A glycine sits just past the end of a helix in the putative glutamine amidotransferase MTH_191 from Methanothermobacter thermautotrophicus, with no side chain to shield its backbone. Around it lies a mix of hydrophobic, polar and charged residues, and this surface is the site considered here for a nanobody.

The target sequence is: CGIAGVVYKDGKLHSVGADMTRMLHALQHRGPDSAGFAIYGGLGLEENDYLLNIEVKDKPGLLDMVKETVELVSPIGSDEVIPSVENHIIYRCRITLESFSQLKPLIMDIDSIDDVIVLNGSHSFEMIKDVGSVLEIADRYDTWSKKGTHAIGHTRFSTESIVDRYHAHPFQSYIIPDITVVHNGQITNYWKIREPLERKGHIFETNNDTECIVHYVADKLASGYSLEEALEQSVKDMDGPFSYIVGTPQGVGIAKDQLGLRPGVMAENDEVFAVASEEVSLREVMDTSEVEQISPGEVRVYEI

The starting nanobody is: EVQLVESGGGLVQPGGSLRLSCAASGFTFSSYAMAWYRQAPGKGRELVAGISSGGSTDYADSVKGRFTISRDNAKNTLYLQMNSLRPEDTAVYYCTARIWTHSGYSDYWGQGTLVTVSS

The two are predicted to dock like this:
Amino acid sequence: CGIAGVVYKDGKLHSVGADMTRMLHALQHRGPDSAGFAIYGGLGLEENDYLLNIEVKDKPGLLDMVKETVELVSPIGSDEVIPSVENHIIYRCRITLESFSQLKPLIMDIDSIDDVIVLNGSHSFEMIKDVGSVLEIADRYDTWSKKGTHAIGHTRFSTESIVDRYHAHPFQSYIIPDITVVHNGQITNYWKIREPLERKGHIFETNNDTECIVHYVADKLASGYSLEEALEQSVKDMDGPFSYIVGTPQGVGIAKDQLGLRPGVMAENDEVFAVASEEVSLREVMDTSEVEQISPGEVRVYEI
Amino acid sequence: EVQLVESGGGLVQPGGSLRLSCAASGFTFSSYAMAWYRQAPGKGRELVAGISSGGSTDYADSVKGRFTISRDNAKNTLYLQMNSLRPEDTAVYYCTARIWTHSGYSDYWGQGTLVTVSS
């Protein structure tokens, strides 16, 4: 598994989709099984608008059922259908909600339709995740043309786990708006972290430790912690070899476990901050002459 | 306009207690997270305690068991009950609000209230 992040400090639109595509491609060493992107800052949605990203089995009448379900809550604005592999399409549509709190209930209603899975809903970032190689996914979704202010990404090869679109990184939490995480490693005290979050009423949809991370960070933010403080506390609370990158509408954060066993590097110049599992990935977006290793227990936050 | 106004600071002896208040206006108070931060002379700001819109609380290790954060949504007021005060608690205490916008979230800060713990 490989993770990467890029931030343009000026807060303007740059070709972060192309940047992330090159960074993730550089991290693929074996036969690929999935890749994912969260691309922030380029959607340009109006204040109360959200983009839904829905996996729909390619069969007669099903997409119409999805649209009818959405239309019970919101008129559909612009939409598109992206053909994908394994007899599925990806349906994307712009909707308008009165508040963020309406988003998760709508997602749950759509998810109740057989052969339909909502991959995400968001306001400030575009999620692209699918099965296949980085280049196949980039061509399918045209990641090369996507612009934004910052992005995070993940590439995975699996010899043992189920490969599907929903369980690819990034993972998203709906505790607060538009928080995503990509992760490399393992949280060895996963259940100890999960249990308090469930006691607060947070719902877990998977047993994936990356979902646990994103809910943990989102919960701390929802309790008034800064991103840096949330990440610092996670390093104290979580056990095991891990590195993760969190995306927010304002920027990115990086955390590495106290043992520091997973490789991670970062670099910065006047224009760009970048982080990746491997130096070869950083070289895709900047000169690597001033590359830093991420230290054991280190937290770093870049907000625009 | 979001406004946060702290009160209740003052001089207190070690082992004493103070209760800080933060009056909030300009937003729907009950919908958002609130927190107390402090800044000792020559140091950066640090989180003291946070409380979610739903009332879940969290505390810095240095104050756990001694300080209690609470909120009164009917009065749009955040509180910090500080017991067993120590000289190292001396700082300017700030009330903060985290307000979700459609493009993310923003933090707002009060002007602060000074707490001095000395004999």

Every structure and every change in binding described here is computed by a model that evaluates predicted interfaces, and none is measured. Residues are numbered sequentially along each chain, without an antibody numbering scheme. Each trial mutates the best design so far, called the parent, and is compared with it.

Trial 1 makes S56N+Y105F, adding an amide in CDR2 and removing a hydroxyl in CDR3. The starting nanobody cannot be placed reliably on the target, so neither old residue has known partners. Predicted affinity is probably lower. The mutant's placement is also uncertain, leaving no contacts to explain the result, and the starting design remains the parent.

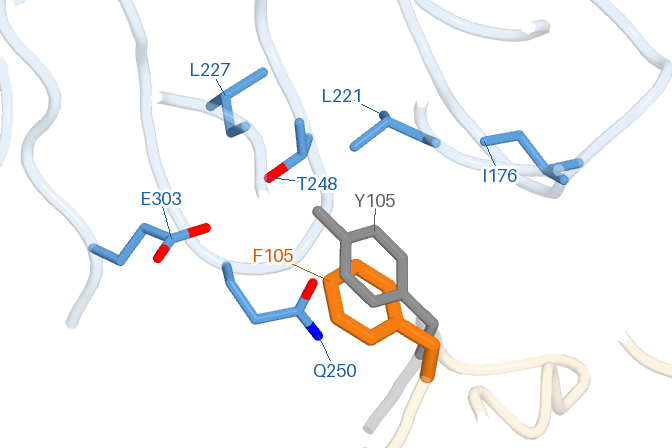
Y105F is shown with the old side chain in gray, the new one in orange, and target residues including I176, L221, Q250 and E303 in blue. These views use one predicted model apiece and draw its polar contacts as dashes; some don't hold up in repeat predictions, and the text doesn't count them.

Trial 2 combines S52L+S56Q+R98M+Y105M, enlarging two CDR2 serines and putting methionine at two CDR3 positions. Again, the old residues have no trustworthy contacts. The set is predicted to weaken binding, though with some doubt. No dependable binding mode emerges to suggest why, and the mutations are dropped.

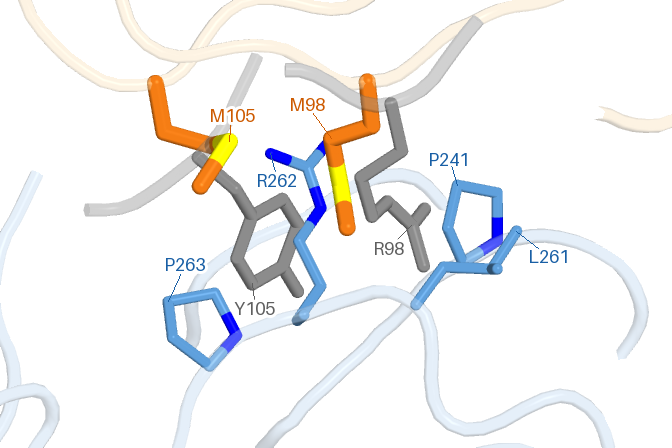
Y105M and R98M are shown near target P241, L261, R262 and P263, with the old binder laid onto the new pose.

Trial 3 applies S56N+T96V+S106T+D107Q to the same unplaced parent, pairing the CDR2 asparagine with CDR3 changes that include the removal of a negative charge. Predicted affinity is far higher. The nanobody now takes a defined position, in which its N56 grazes target K200 and S223, while V96, T106 and Q107 make no consistent contact. So little direct contact does not explain so large a gain. The CDR3 mutations may favor a loop shape that fits the site, but no single mutation can take the credit. All four enter the new parent.

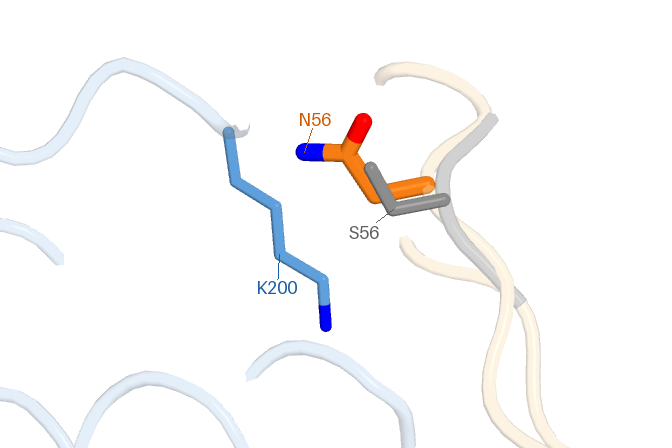
S56N is shown beside target K200.

Trial 4 tests A33V in CDR1, where the alanine lightly brushes target A222, S223 and G224, the glycine past the helix. Predicted affinity is essentially unchanged. The valine rests against target A222 and S223, and binder Y37 gains a hydrogen bond to the target G224 backbone. However, binder I51 loses its backbone hydrogen bond with target S223, binder D58 its hydrogen bond to target Y225, and binder R98 its salt bridge with target E229. Closer packing seems to be offset by lost polar contacts, and the parent keeps its alanine.

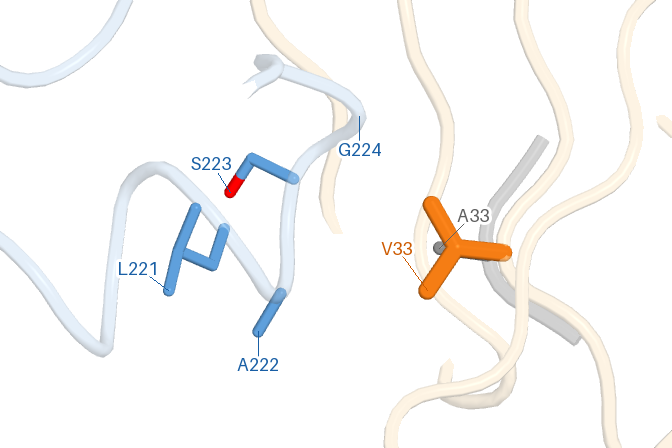
A33V is shown with target L221, A222, S223 and G224.

Trial 5 makes H102I in CDR3. The histidine lies against target E47 and H123, hydrogen bonding to H123 and to the backbone of E47. The mutation is expected to leave affinity about where it was. Isoleucine gives up those bonds but covers a wider patch of target E47, Y50, F100, H123 and P177. Elsewhere, binder L47 meets target E229, and binder Y105 gains a hydrogen bond to target E303. This partly aromatic patch apparently accepts hydrophobic contact in exchange for hydrogen bonding. The mutation is not kept.

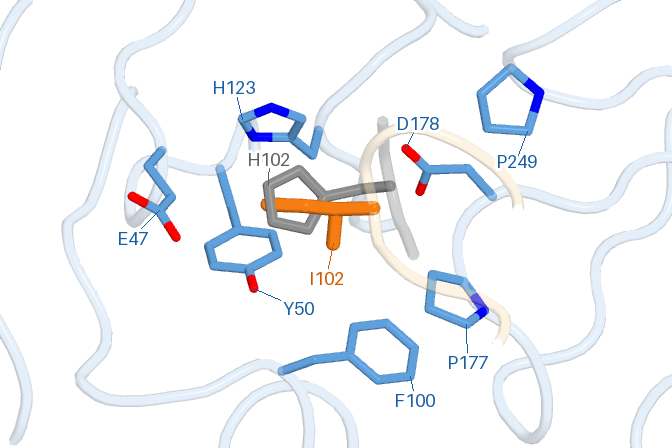
H102I is shown among target residues including E47, Y50, F100, H123 and P177.

Trial 6 uses A33I to place a still larger side chain where alanine skims target A222, S223 and G224. Binding is predicted to stay much the same. The isoleucine leans on target A222, binder H102 reaches target D178, and binder Y105 hydrogen bonds to target E303. As with valine, the binder's I51 backbone bond and R98 salt bridge disappear, and its W100 also loses contact with target I179. Both substitutions suggest that bulk at position 33 rearranges the interface without a net benefit, so the parent stands.

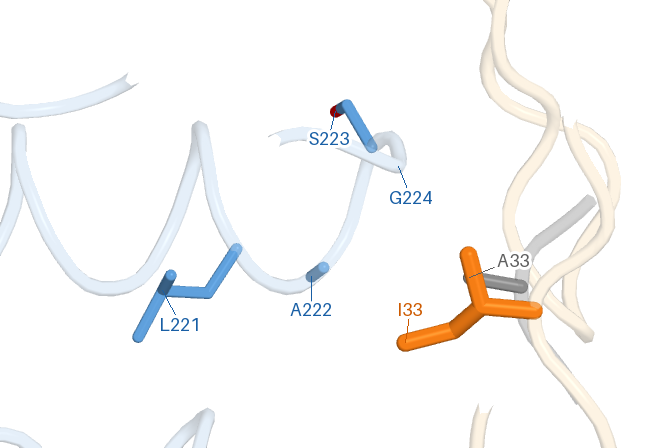
A33I is shown with target L221, A222, S223 and G224.

Trial 7 introduces A35S+S53T. In the parent, A35 of CDR1 is in marginal contact with target G224, as S53 of CDR2 is with target A222. The pair is expected to enhance affinity. S35 still only grazes the glycine, T53 has no stable partner, and the salt bridge from binder R98 to target E229 is lost, so the contacts do not account for the gain. A small hydroxyl plausibly suits the exposed glycine backbone, but the trial does not separate the two mutations. Both are carried forward.

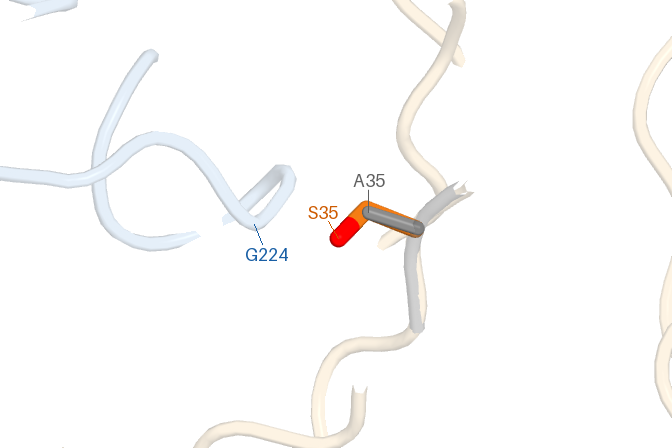
A35S is shown next to target G224.

Trial 8 trims two CDR3 side chains with W100F+T106S. The tryptophan sits against target I176, L221 and T248, while the threonine has no regular contact. The model predicts no appreciable change in affinity. The phenylalanine still reaches target I176 and L221, and binder Y105 now contacts target I176 and T248 and hydrogen bonds to the target P177 backbone. Binder D58 loses its salt bridge with target K200 and its contact with K220. A smaller aromatic ring seems adequate on this hydrophobic patch, perhaps because the tyrosine fills in beside it. The parent is retained.

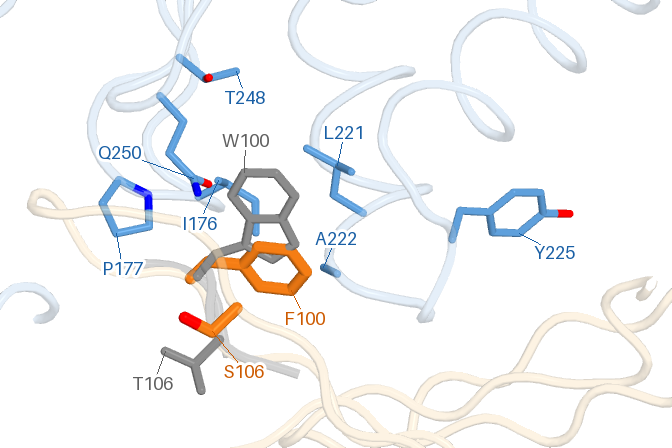
W100F+T106S is shown with target residues including I176, P177, L221 and T248.

Trial 9 makes A97T near the base of CDR3, where the alanine has no persistent contact with the target. This mutation is predicted to strengthen binding. The threonine has no such contact either, but the interface shifts around it. Binder S35 now hydrogen bonds to the target G224 backbone, binder A33 settles against target S223, and binder H102 meets target Y50. Binder D58 gives up its salt bridge with target K200 and its packing against K220. The branched side chain may act indirectly, by adjusting how CDR1 and CDR3 are presented. T97 joins the parent.

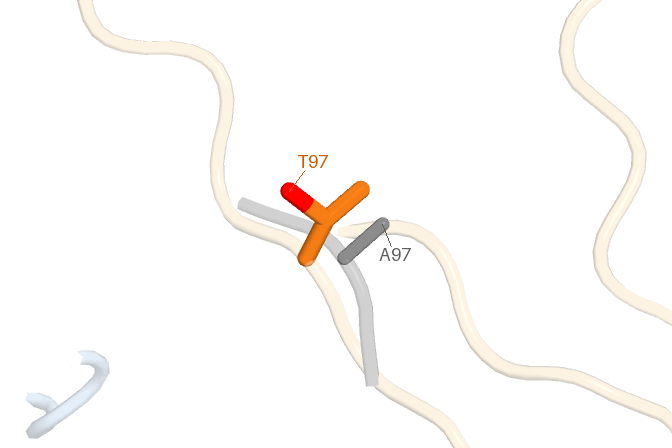
A97T is shown with no target residue close enough to be drawn.

Trial 10 changes CDR3 with R98Q+W100V+S103V. The arginine hydrogen bonds to the target G224 backbone and lies along S226, the tryptophan covers target I176, I179 and L221, and the serine brushes target P249 and Q250. Predicted affinity is far lower, and the nanobody can no longer be placed reliably. Valine may be too small for a patch that tryptophan and phenylalanine both cover, and glutamine may fall short of the backbone that arginine reaches. The individual effects cannot be separated, and the whole set is discarded.

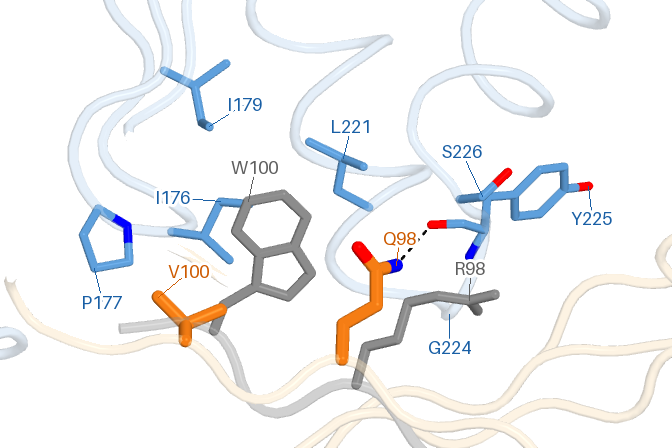
R98Q and W100V are shown with target residues including I176, I179, L221, G224 and S226.

Trial 11 tests T106S alone, removing a methyl group from a residue with no steady partner on the target. Predicted affinity holds about level. The serine likewise stays out of the interface, although binder H102 picks up contact with target E47. The methyl group appears to matter little, and the parent keeps T106.

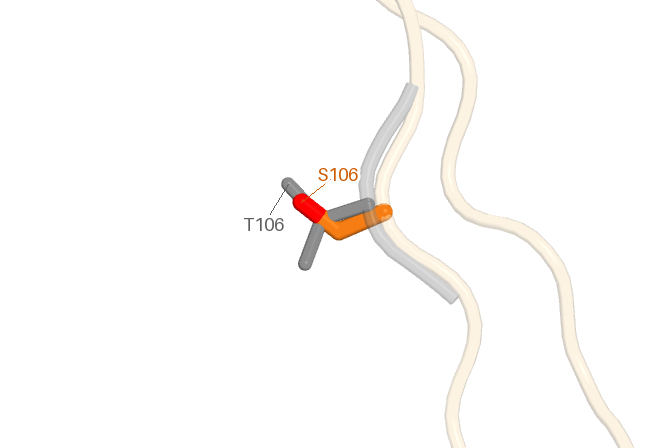
T106S is shown with no target residue near enough to appear.

Trial 12 restores three starting residues with T53S+T97A+T106S. Of these threonines only T53 now reaches the target, with a light touch on A222. The combination is expected to reduce affinity. None of the restored residues makes lasting contact, and while binder R98 gains contact with target Y225, binder W100 loses target I179. Since T106S alone is neutral and A97T alone is favorable, losing T97 is the likeliest cause, though T53S may contribute. The parent is unchanged.

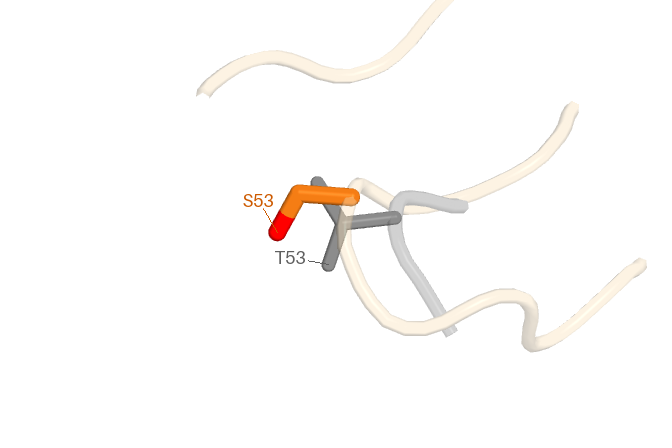
T53S is shown with no target residue within drawing range.

Trial 13 makes N56Y in CDR2, where the asparagine rests against target K200. Predicted affinity is slightly lower. The tyrosine lies against the same lysine, so the contacts offer no clear reason for the dip. An aromatic ring can pack along a lysine's hydrocarbon chain, but here the extra size finds no new partner. N56 stays.

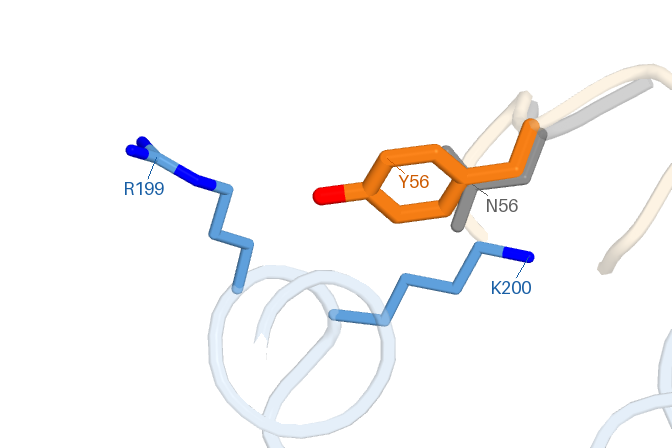
N56Y is shown with target R199 and K200.

Trial 14 combines T97A+I99Y+T106S at CDR3 positions that have no consistent target contact in the parent. Together they are predicted to weaken binding. The new residues also stay out of contact, while binder R98 gains target Y225 and binder A33 loses its hold on target S223. That A33 contact appears with A97T in trial 9, which again points to the loss of T97, although an effect of I99Y cannot be excluded. These mutations are not adopted.

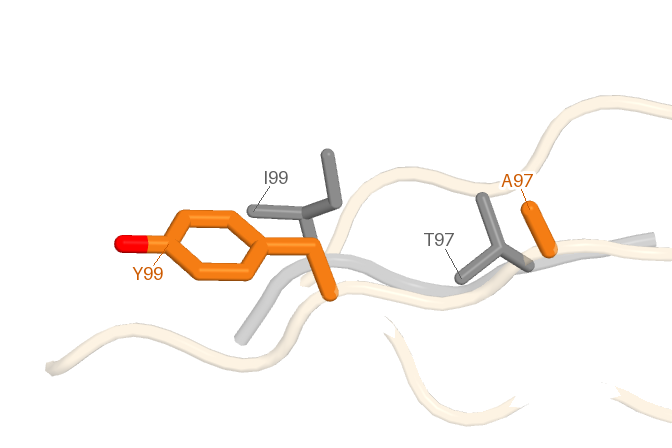
T97A and I99Y are shown with no target residue close enough to be drawn.

The best design is the parent from trial 9, carrying A35S+S53T+S56N+T96V+A97T+S106T+D107Q. Its predicted affinity is far higher than that of the starting nanobody, and its interface is modelled with confidence.

Its sequence is: EVQLVESGGGLVQPGGSLRLSCAASGFTFSSYAMSWYRQAPGKGRELVAGISTGGNTDYADSVKGRFTISRDNAKNTLYLQMNSLRPEDTAVYYCVTRIWTHSGYTQYWGQGTLVTVSS

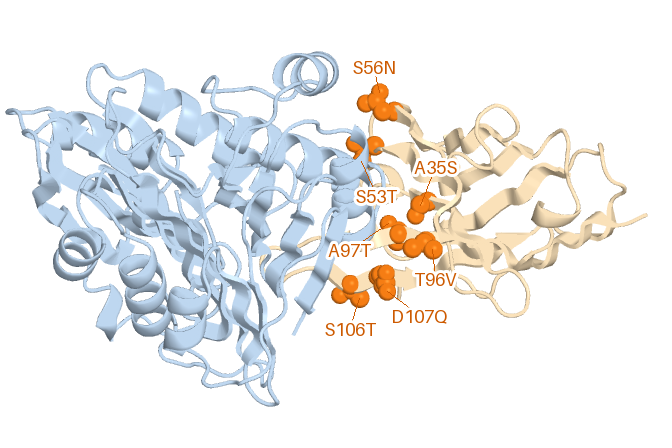
The whole final complex is shown with the target in pale blue, the binder in pale orange, and side chains that differ from the start as orange spheres.

The predictions favor a binder that meets the exposed backbone at the target's helix end with hydrogen bonds. Binder S35, with its small hydroxyl, and R98, with its long reach, both bond to the backbone of target G224, while binder I51 pairs backbone to backbone with target S223. Alanine is enough at binder position 33. Polar side chains surround this center, with binder Y37 bonding to target E229, binder D58 to target K220 and Y225, and binder Y105 to target E303.

The hydrophobic patch of target I176, I179 and L221 is best served, among the residues tried, by an aromatic ring at binder position 100. Binder position 102 accepts histidine or isoleucine against target Y50 and H123, and position 56 slightly prefers asparagine to tyrosine beside target K200. Away from the contact surface, the predictions favor threonine at binder position 97, along with the set that includes V96 and Q107, while position 106 takes serine or threonine. They argue against returning position 97 to alanine, and most strongly against shortening binder R98 and W100 together while placing valine at position 103.